# Antibody replacements against a putative pterin-4-alpha-carbinolamine dehydratase

The surface covered by this antibody Fv is mostly helical, a mixture of charged and nonpolar side chains with a few loop residues alongside. It belongs to a putative pterin-4-alpha-carbinolamine dehydratase from Actinomycetes.

Target sequence: MTDPKQKLTAADVEEAGLGGWQHAGDTIRAEFATGDFATGLHLVTLIGESADAANHHPDVTLTYPSVSVTLSSHDVGGVTSLDIDLARDINRHAEKLGVAPA

Starting antibody: VH: QVQLVQSGAEVKKPGASVKVSCKGSGYTFEFYFIHWVRQAPGQRLEWIGEILLYNGIKKYNQKFKGRVTLTVDISASTAYMELSSLRSEDTAVYYCAREPVILLYIIDIWGQGTLVTVSS VL: DVVMTQSPLSLPVTPGEPASISCRSSQSLDGSRYYTYLNWYLQKPGQSPQLLIYGASKRASGVPDRFSGSGSGTDFTLKISRVEAEDVGVYYCMQNLEYPYTFGQGTKVEIK

Computed backbone of the complex, before any changes:
Amino acid sequence: MTDPKQKLTAADVEEAGLGGWQHAGDTIRAEFATGDFATGLHLVTLIGESADAANHHPDVTLTYPSVSVTLSSHDVGGVTSLDIDLARDINRHAEKLGVAPA
Amino acid sequence: QVQLVQSGAEVKKPGASVKVSCKGSGYTFEFYFIHWVRQAPGQRLEWIGEILLYNGIKKYNQKFKGRVTLTVDISASTAYMELSSLRSEDTAVYYCAREPVILLYIIDIWGQGTLVTVSS
Amino acid sequence: DVVMTQSPLSLPVTPGEPASISCRSSQSLDGSRYYTYLNWYLQKPGQSPQLLIYGASKRASGVPDRFSGSGSGTDFTLKISRVEAEDVGVYYCMQNLEYPYTFGQGTKVEIK
């Protein structure tokens, strides 16, 4: 298991193979085209469950057609394995609700 | 009380189709997935697929893709599983089960099962 | 597909004694670091499955505290601290991390 306090390089993030996430500086970001507010709310609720379980929380923006998610580990100033793990769970939740990663 | 009630046992010939119903009561039906799972005699439980009831999004076990269709009638609080081109190895008890949309993948309540027998 | 392997497949028990059932997966079932996509079900004779444990270790509502689940990654255990006559049946582990969702072979628990 990768050290959750270790800042990942851009190569490490790319090797993680996340579909639909962009690495930008100290963050990874994704947008999910949920199409209506109810689906977005369900996705945000599942994200919250995973974040609370991991004790690691993204920034989330819910709008009528979409959910935007930004992950970072502020204590190390970048992306860690916690961000990668949670991004995978978020992709799983989106797939479950019929929303493709953008 | 919360329950899922399935249609009765079916006897079919090879090549026929069967449609099993699953009626939910005691809860708000559309905010759940309905899963379908079967159990052939002496075999393990086998997941067939799921349908998200409020928007109709479906996932199928690829083993059954092309032969299984999942549908829902929200106004009747009833989900359906149709399996076509039946073979003798499709003889099994077929279960429906529910999963809340907002919980971490908890399949909590199961129907009573529907025995489907395929014989010539 | 994720392969789920249970042991033992048959477990005769004496009432009042503990029982332990093992389940192994062909890949890690940890989604996030602190949640594991592993459930346990009991199918009593003539009945449909009922949920006992979710998230590897969390007891479902109404399930007696003599049932406990543990494990992470690929190795999981269901324990019954004191088996009662009503606990007979077939126990299944199930993974719900990856499609298709898959079950173990089942462990038949019966009174000897």

All structures here, and the effects of every sequence change, are computed rather than measured. Numbering runs sequentially along each chain, and antibody residues are marked heavy or light. Each mutant is made from and compared with the reference, the best design so far, and only a replacement that improves on it is carried forward.

## Heavy H35W

Heavy H35, in CDR-H1, only grazes target K96. What does the larger ring system of tryptophan do here?

Prediction: The modelled interaction is about as strong as before, so the starting design remains the reference. Tryptophan also just grazes the lysine. Heavy Y105 loses its packing against target R92 and K96, and light Y37 its hydrogen bond to target D89, with little apparent cost.

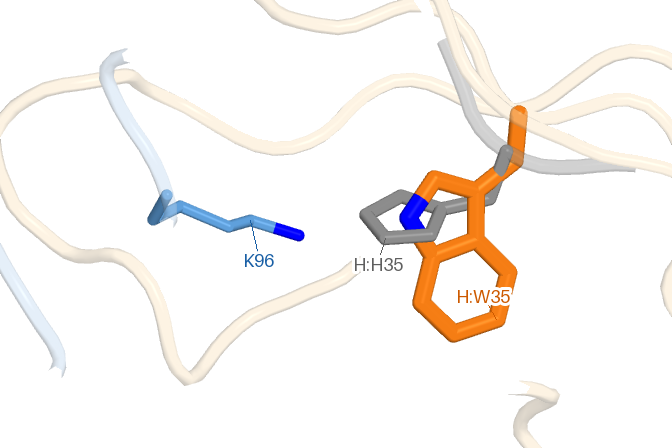
Heavy H35W beside target K96, with the old side chain in gray, the new one in orange and the target in blue. In every panel, a dashed line is a polar contact in that particular model; the description keeps to bonds found in a majority of the models.

## Heavy Y105H

Heavy Y105, in CDR-H3, lies against target R92, H93 and K96 and hydrogen-bonds to that histidine. How does a smaller aromatic residue compare?

Prediction: Expected affinity hardly changes, and tyrosine stays. Heavy H105 retains only a faint contact with target H93, so the contacts do not explain why it is tolerated.

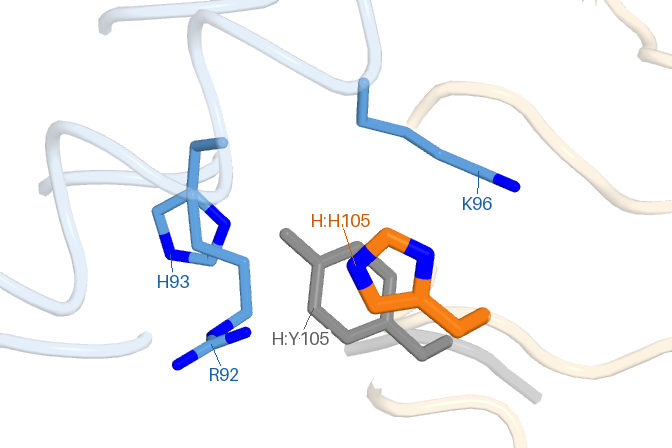
Heavy Y105H with target R92, H93 and K96.

## Heavy E99L

Heavy E99, in CDR-H3, forms a salt bridge with target K96. What happens when nonpolar leucine takes its place?

Prediction: The replacement is expected to reduce affinity. The mutant cannot be placed reliably on the target, so its contacts are unknown. A likely cause is that the lysine loses a compensating negative charge.

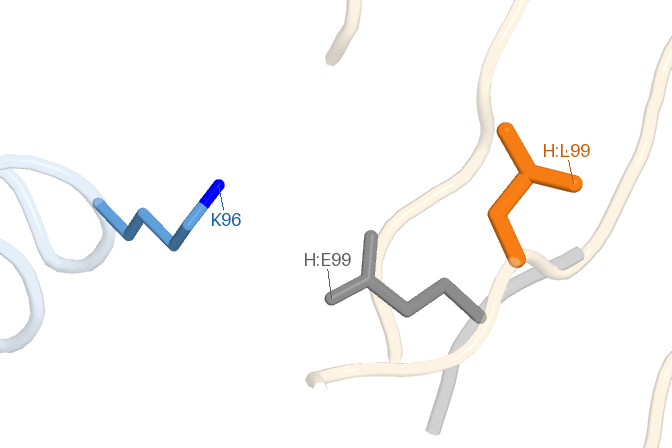
Heavy E99L with target K96.

## Light S32K

Light S32, in CDR-L1, hydrogen-bonds to target D89. How does a positively charged lysine fare near this aspartate?

Prediction: The modelled interaction gets weaker. Instead of bonding to target D89, lysine lies against target D85 and R88, close to the arginine's positive charge. Light Y37 also loses its bond to target D89. Repulsion and these losses probably outweigh new hydrogen bonds from heavy Y105 and the light N96 backbone to target R92.

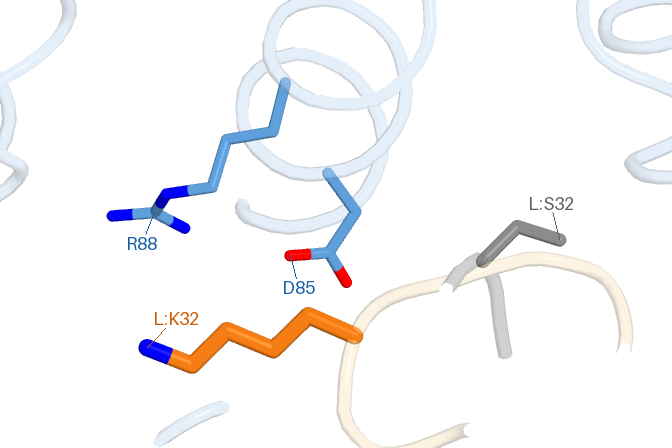
Light S32K with target D85 and R88, the old binder laid onto the new pose.

## Light R33L

Light R33, in CDR-L1, makes a salt bridge with target D85, hydrogen-bonds to target S81 and the target T2 backbone, and rests against target M1 and L82. What follows from exchanging it for leucine?

Prediction: Computed affinity stays about level, and arginine is retained. Leucine settles against target A54, D85 and L86, which suggests that nonpolar packing can make up for the lost polar contacts.

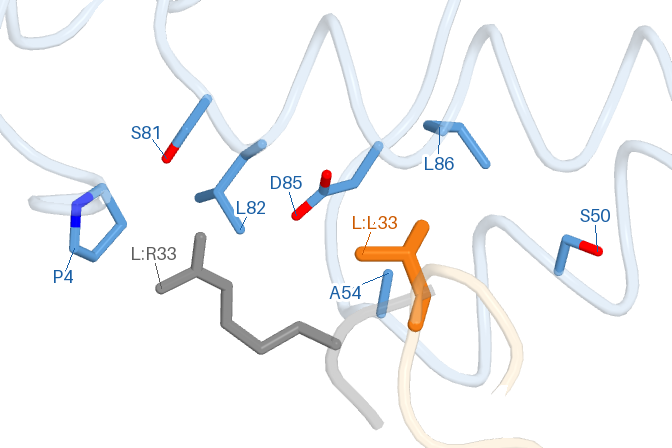
Light R33L among target residues including A54, S81, L82, D85 and L86.

## Light Y35W

Light Y35, in CDR-L1, has no consistent contact with the target. Does tryptophan make a difference?

Prediction: The replacement is predicted to boost binding, and this mutant becomes the reference. Tryptophan has no consistent contact either, but heavy Y105 gains hydrogen bonds to the backbone of target R92 and H93. The effect seems indirect, perhaps a change in how neighbouring loops sit.

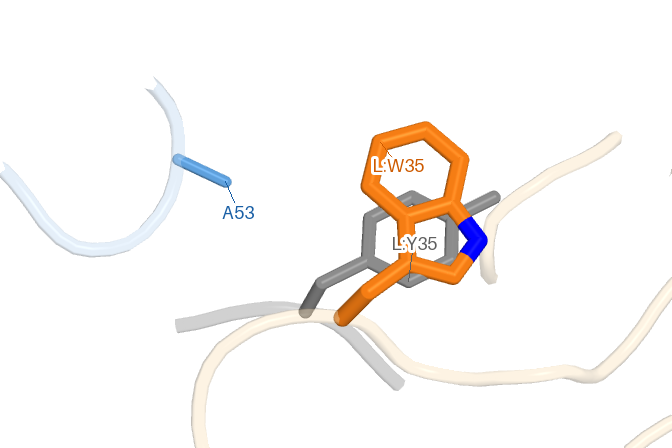
Light Y35W with target A53.

## Heavy F33Q

The ring of heavy F33, in CDR-H1, rests against target K96. What is the effect of glutamine, a flexible polar residue?

Prediction: Predicted affinity decreases sharply. Glutamine keeps the packing and adds a hydrogen bond to the lysine, while light R33 and light Y99 gain contacts with target P4 and E95, respectively. However, heavy Y105 loses its bonds to the target backbone. The phenyl ring may shape the site around the lysine in a way that an extra hydrogen bond cannot replace.

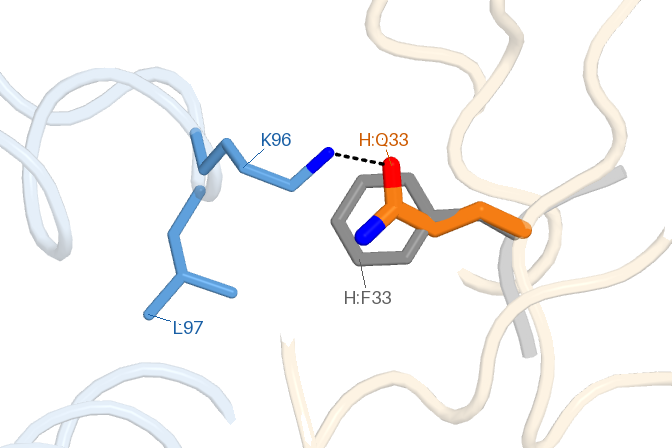
Heavy F33Q with target K96 and L97.

## Light Y37K

In the current reference, light Y37 of CDR-L1 only brushes target D89, R92 and H93. How does lysine suit these mixed charges?

Prediction: Lysine is predicted to diminish binding. It finds no lasting partner, and heavy I57, L104 and Y105 each lose contact with part of the target. A new salt bridge from light E98 to target R92, and packing of light Y99 against target E95, apparently do not compensate. The tyrosine ring may help position the surrounding loops.

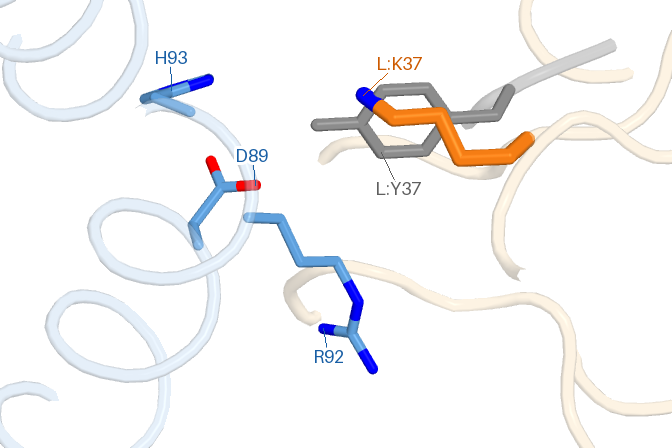
Light Y37K with target D89, R92 and H93.

## Light Y101E

Light Y101, in CDR-L3, hydrogen-bonds to target K96. What does glutamate, opposite in charge to the lysine, do here?

Prediction: The modelled interaction weakens. Glutamate makes only marginal contact with the lysine and forms no salt bridge. It is probably too short to reach where the tyrosine hydroxyl sits.

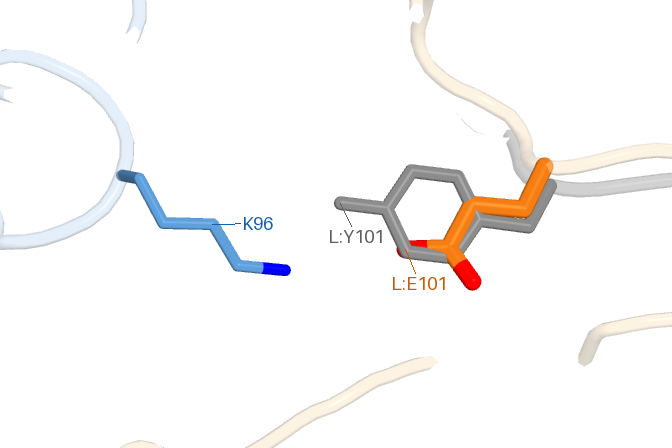
Light Y101E with target K96.

## Heavy E99R

Heavy E99 still holds its salt bridge with target K96. What happens when arginine reverses its charge?

Prediction: This replacement is expected to reduce affinity greatly. As with leucine, no dependable placement on the target emerges. Both results fit a need for negative charge here, with arginine presumably adding repulsion to the loss of the bridge.

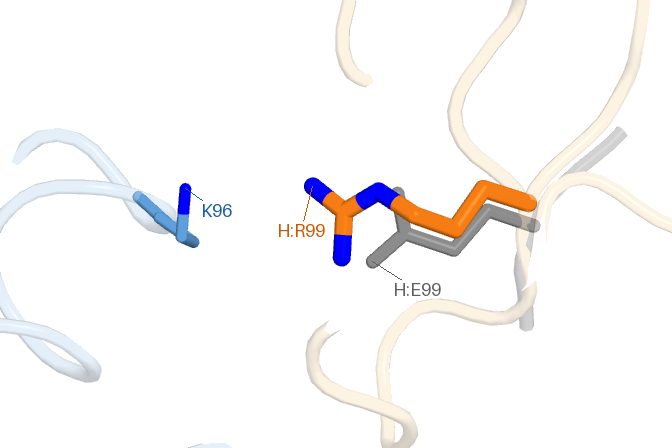
Heavy E99R with target K96.

## Light G31I

Light G31, in CDR-L1, has only a glancing contact with target R92. What comes of adding the branched side chain of isoleucine?

Prediction: Predicted affinity increases, and light G31I joins light Y35W in the reference. Isoleucine lies against target R88, and light R33 gains packing and a backbone hydrogen bond with target D85. Heavy L104 shifts from target E49 to L46, while some contacts with target R92 disappear. The gain plausibly comes from covering the hydrocarbon stem of target R88 and seating CDR-L1 more closely.

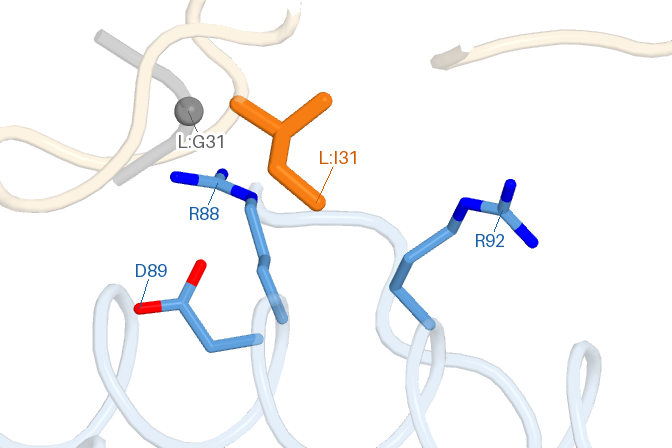
Light G31I with target R88, D89 and R92.

## Heavy L103R

Heavy L103, in CDR-H3, just skims target E49. How does arginine fare near that acid?

Prediction: Modelled binding is essentially unchanged, so leucine stays. Arginine only skims target L46 and E49, while light Y34 gains packing against target L86. No salt bridge forms, which may be why the added charge brings no benefit.

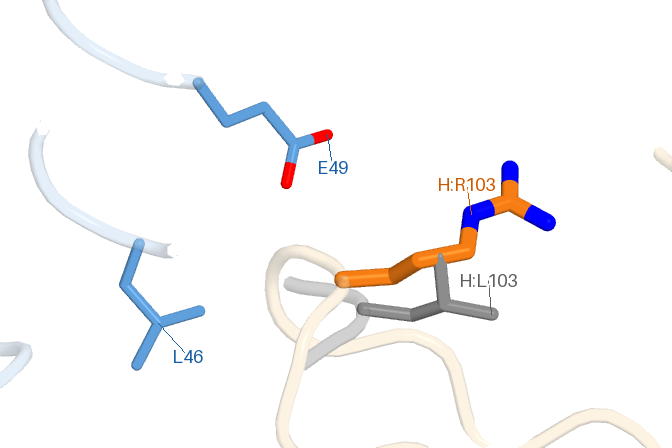
Heavy L103R with target L46 and E49.

## Light I31T

Light I31 now rests against target R88. How does threonine, also branched but smaller and more polar, compare?

Prediction: Threonine is predicted to diminish binding. It loses the packing against target R88 and only brushes target D85 and D89. Light R33 and Y34 give up contacts with target D85, although packing appears at target A53 and R92. Branching alone seems insufficient without isoleucine's nonpolar bulk.

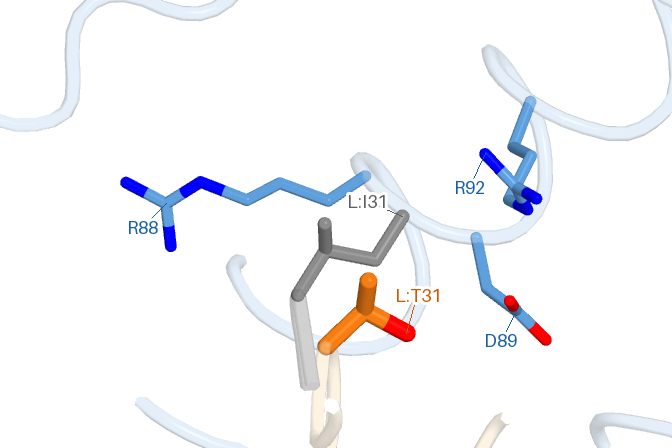
Light I31T with target R88, D89 and R92.

## Light R33S

In this reference, light R33 hydrogen-bonds to target S81, lies against target L82 and D85, and holds the aspartate through a salt bridge and a backbone hydrogen bond. What does shortening it to serine do?

Prediction: The modelled interaction gets weaker. Serine makes no stable contact, and amid other rearrangements light S32 and light Y101 lose their bonds to target D89 and R92, respectively. Since leucine is tolerated in the starting design, the position may need enough bulk to reach the target more than it needs a positive charge.

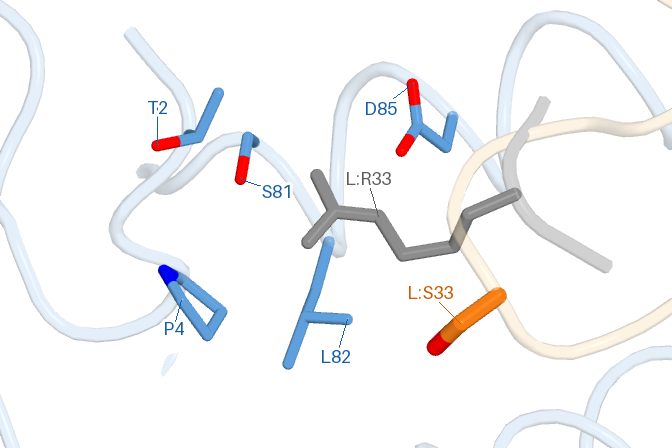
Light R33S with target T2, P4, S81, L82 and D85.

## Light R33E

Light R33 remains engaged with target S81, L82 and D85. What is the effect of glutamate, which is longer than serine and negatively charged?

Prediction: Predicted affinity decreases steeply. Glutamate finds no stable partner. Although some contacts form elsewhere, light I31 leaves target R88 and light S32 loses its bond to target D89. Repulsion from target D85 probably disturbs the loop, which would explain a larger penalty than with serine.

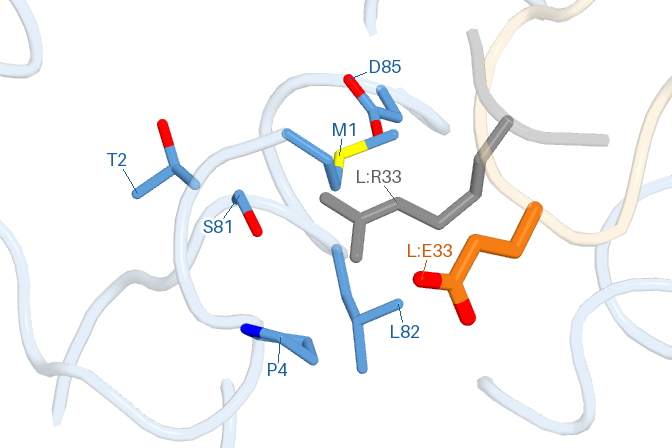
Light R33E with target M1, T2, P4, S81, L82 and D85.

## Heavy F31L

Heavy F31, in CDR-H1, makes only slight contact with target H42. What happens when leucine replaces the ring?

Prediction: The replacement is expected to enhance affinity and is carried into the reference. Leucine itself has no persistent target contact, but the backbone of heavy P100, V101 and L103 now hydrogen-bonds to target K96. That lysine gives up its links to heavy E50 and light Y101, and heavy L104 leaves target L46. The smaller residue may let CDR-H3 settle around the lysine's charged tip.

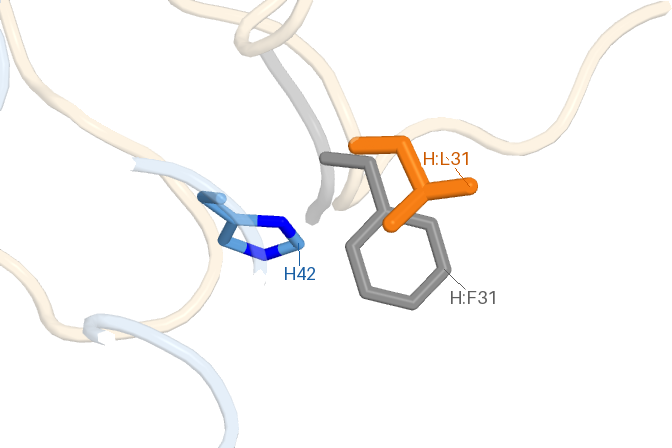
Heavy F31L with target H42.

## Light I31H

Light I31 still lies against target R88. How does histidine, a ring able to form hydrogen bonds, fare there?

Prediction: Histidine is expected to reduce affinity, so isoleucine stays. The ring packs against target R88 and hydrogen-bonds to its backbone. Yet target K96 trades its bonds to heavy P100 and V101 for its earlier partners, heavy E50 and light Y101, and heavy I102 loses contact with target H42. A local gain seems to cost a better arrangement elsewhere.

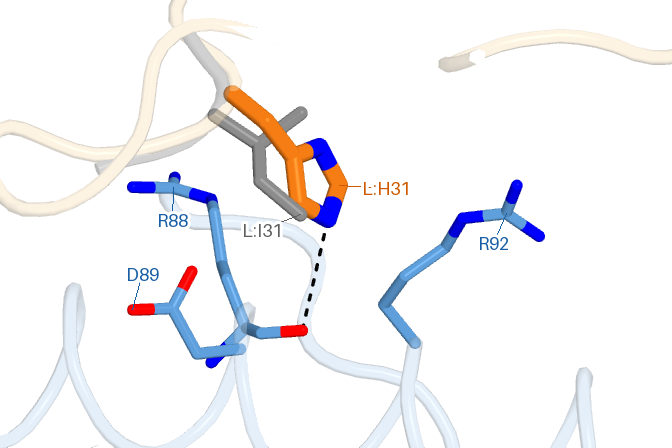
Light I31H with target R88, D89 and R92.

## Light Y35W, light G31I and heavy F31L together

The best design overall: VH: QVQLVQSGAEVKKPGASVKVSCKGSGYTFELYFIHWVRQAPGQRLEWIGEILLYNGIKKYNQKFKGRVTLTVDISASTAYMELSSLRSEDTAVYYCAREPVILLYIIDIWGQGTLVTVSS VL: DVVMTQSPLSLPVTPGEPASISCRSSQSLDISRYWTYLNWYLQKPGQSPQLLIYGASKRASGVPDRFSGSGSGTDFTLKISRVEAEDVGVYYCMQNLEYPYTFGQGTKVEIK

With these three replacements, predicted binding is far stronger than at the start, although the modelled interface is only moderately confident. Of the new side chains, only light I31 touches the target consistently.

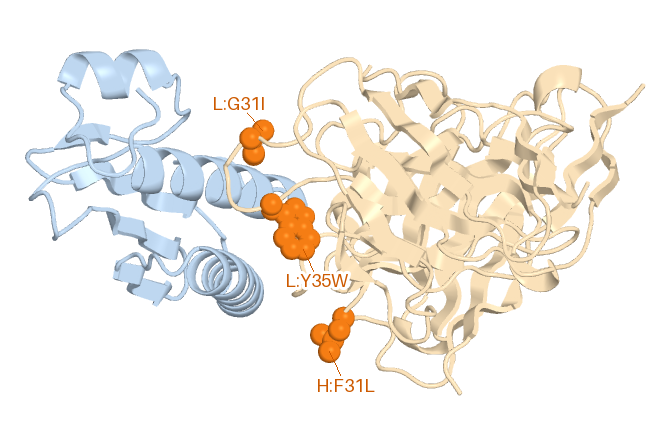
The whole final complex, with the target in pale blue, the binder in pale orange and the side chains of light W35, light I31 and heavy L31 as orange spheres.

## What this target wants from a binder

The predictions favor surrounding target K96 with an acid at heavy 99, an aromatic ring at heavy 33 and the backbone of CDR-H3. Tyrosine is preferred to the charged residues tried at light 37 and light 101; in the final model these tyrosines bond to target D89 and R92, respectively. Heavy Y105 contacts the same region, but histidine does about as well.

Along target S81 to D89, the predictions favor a bulky aliphatic residue at light 31, small polar serine at light 32, and a side chain that reaches the surface at light 33, either arginine or, at least in the starting design, leucine. Tryptophan at light 35 and leucine at heavy 31 appear to help indirectly, so positions without direct contacts deserve attention too.

The predictions argue against removing the acid at heavy 99, placing like charges near target K96, R88 or D85, and trading well-packed nonpolar side chains for polar ones, even when they add a hydrogen bond.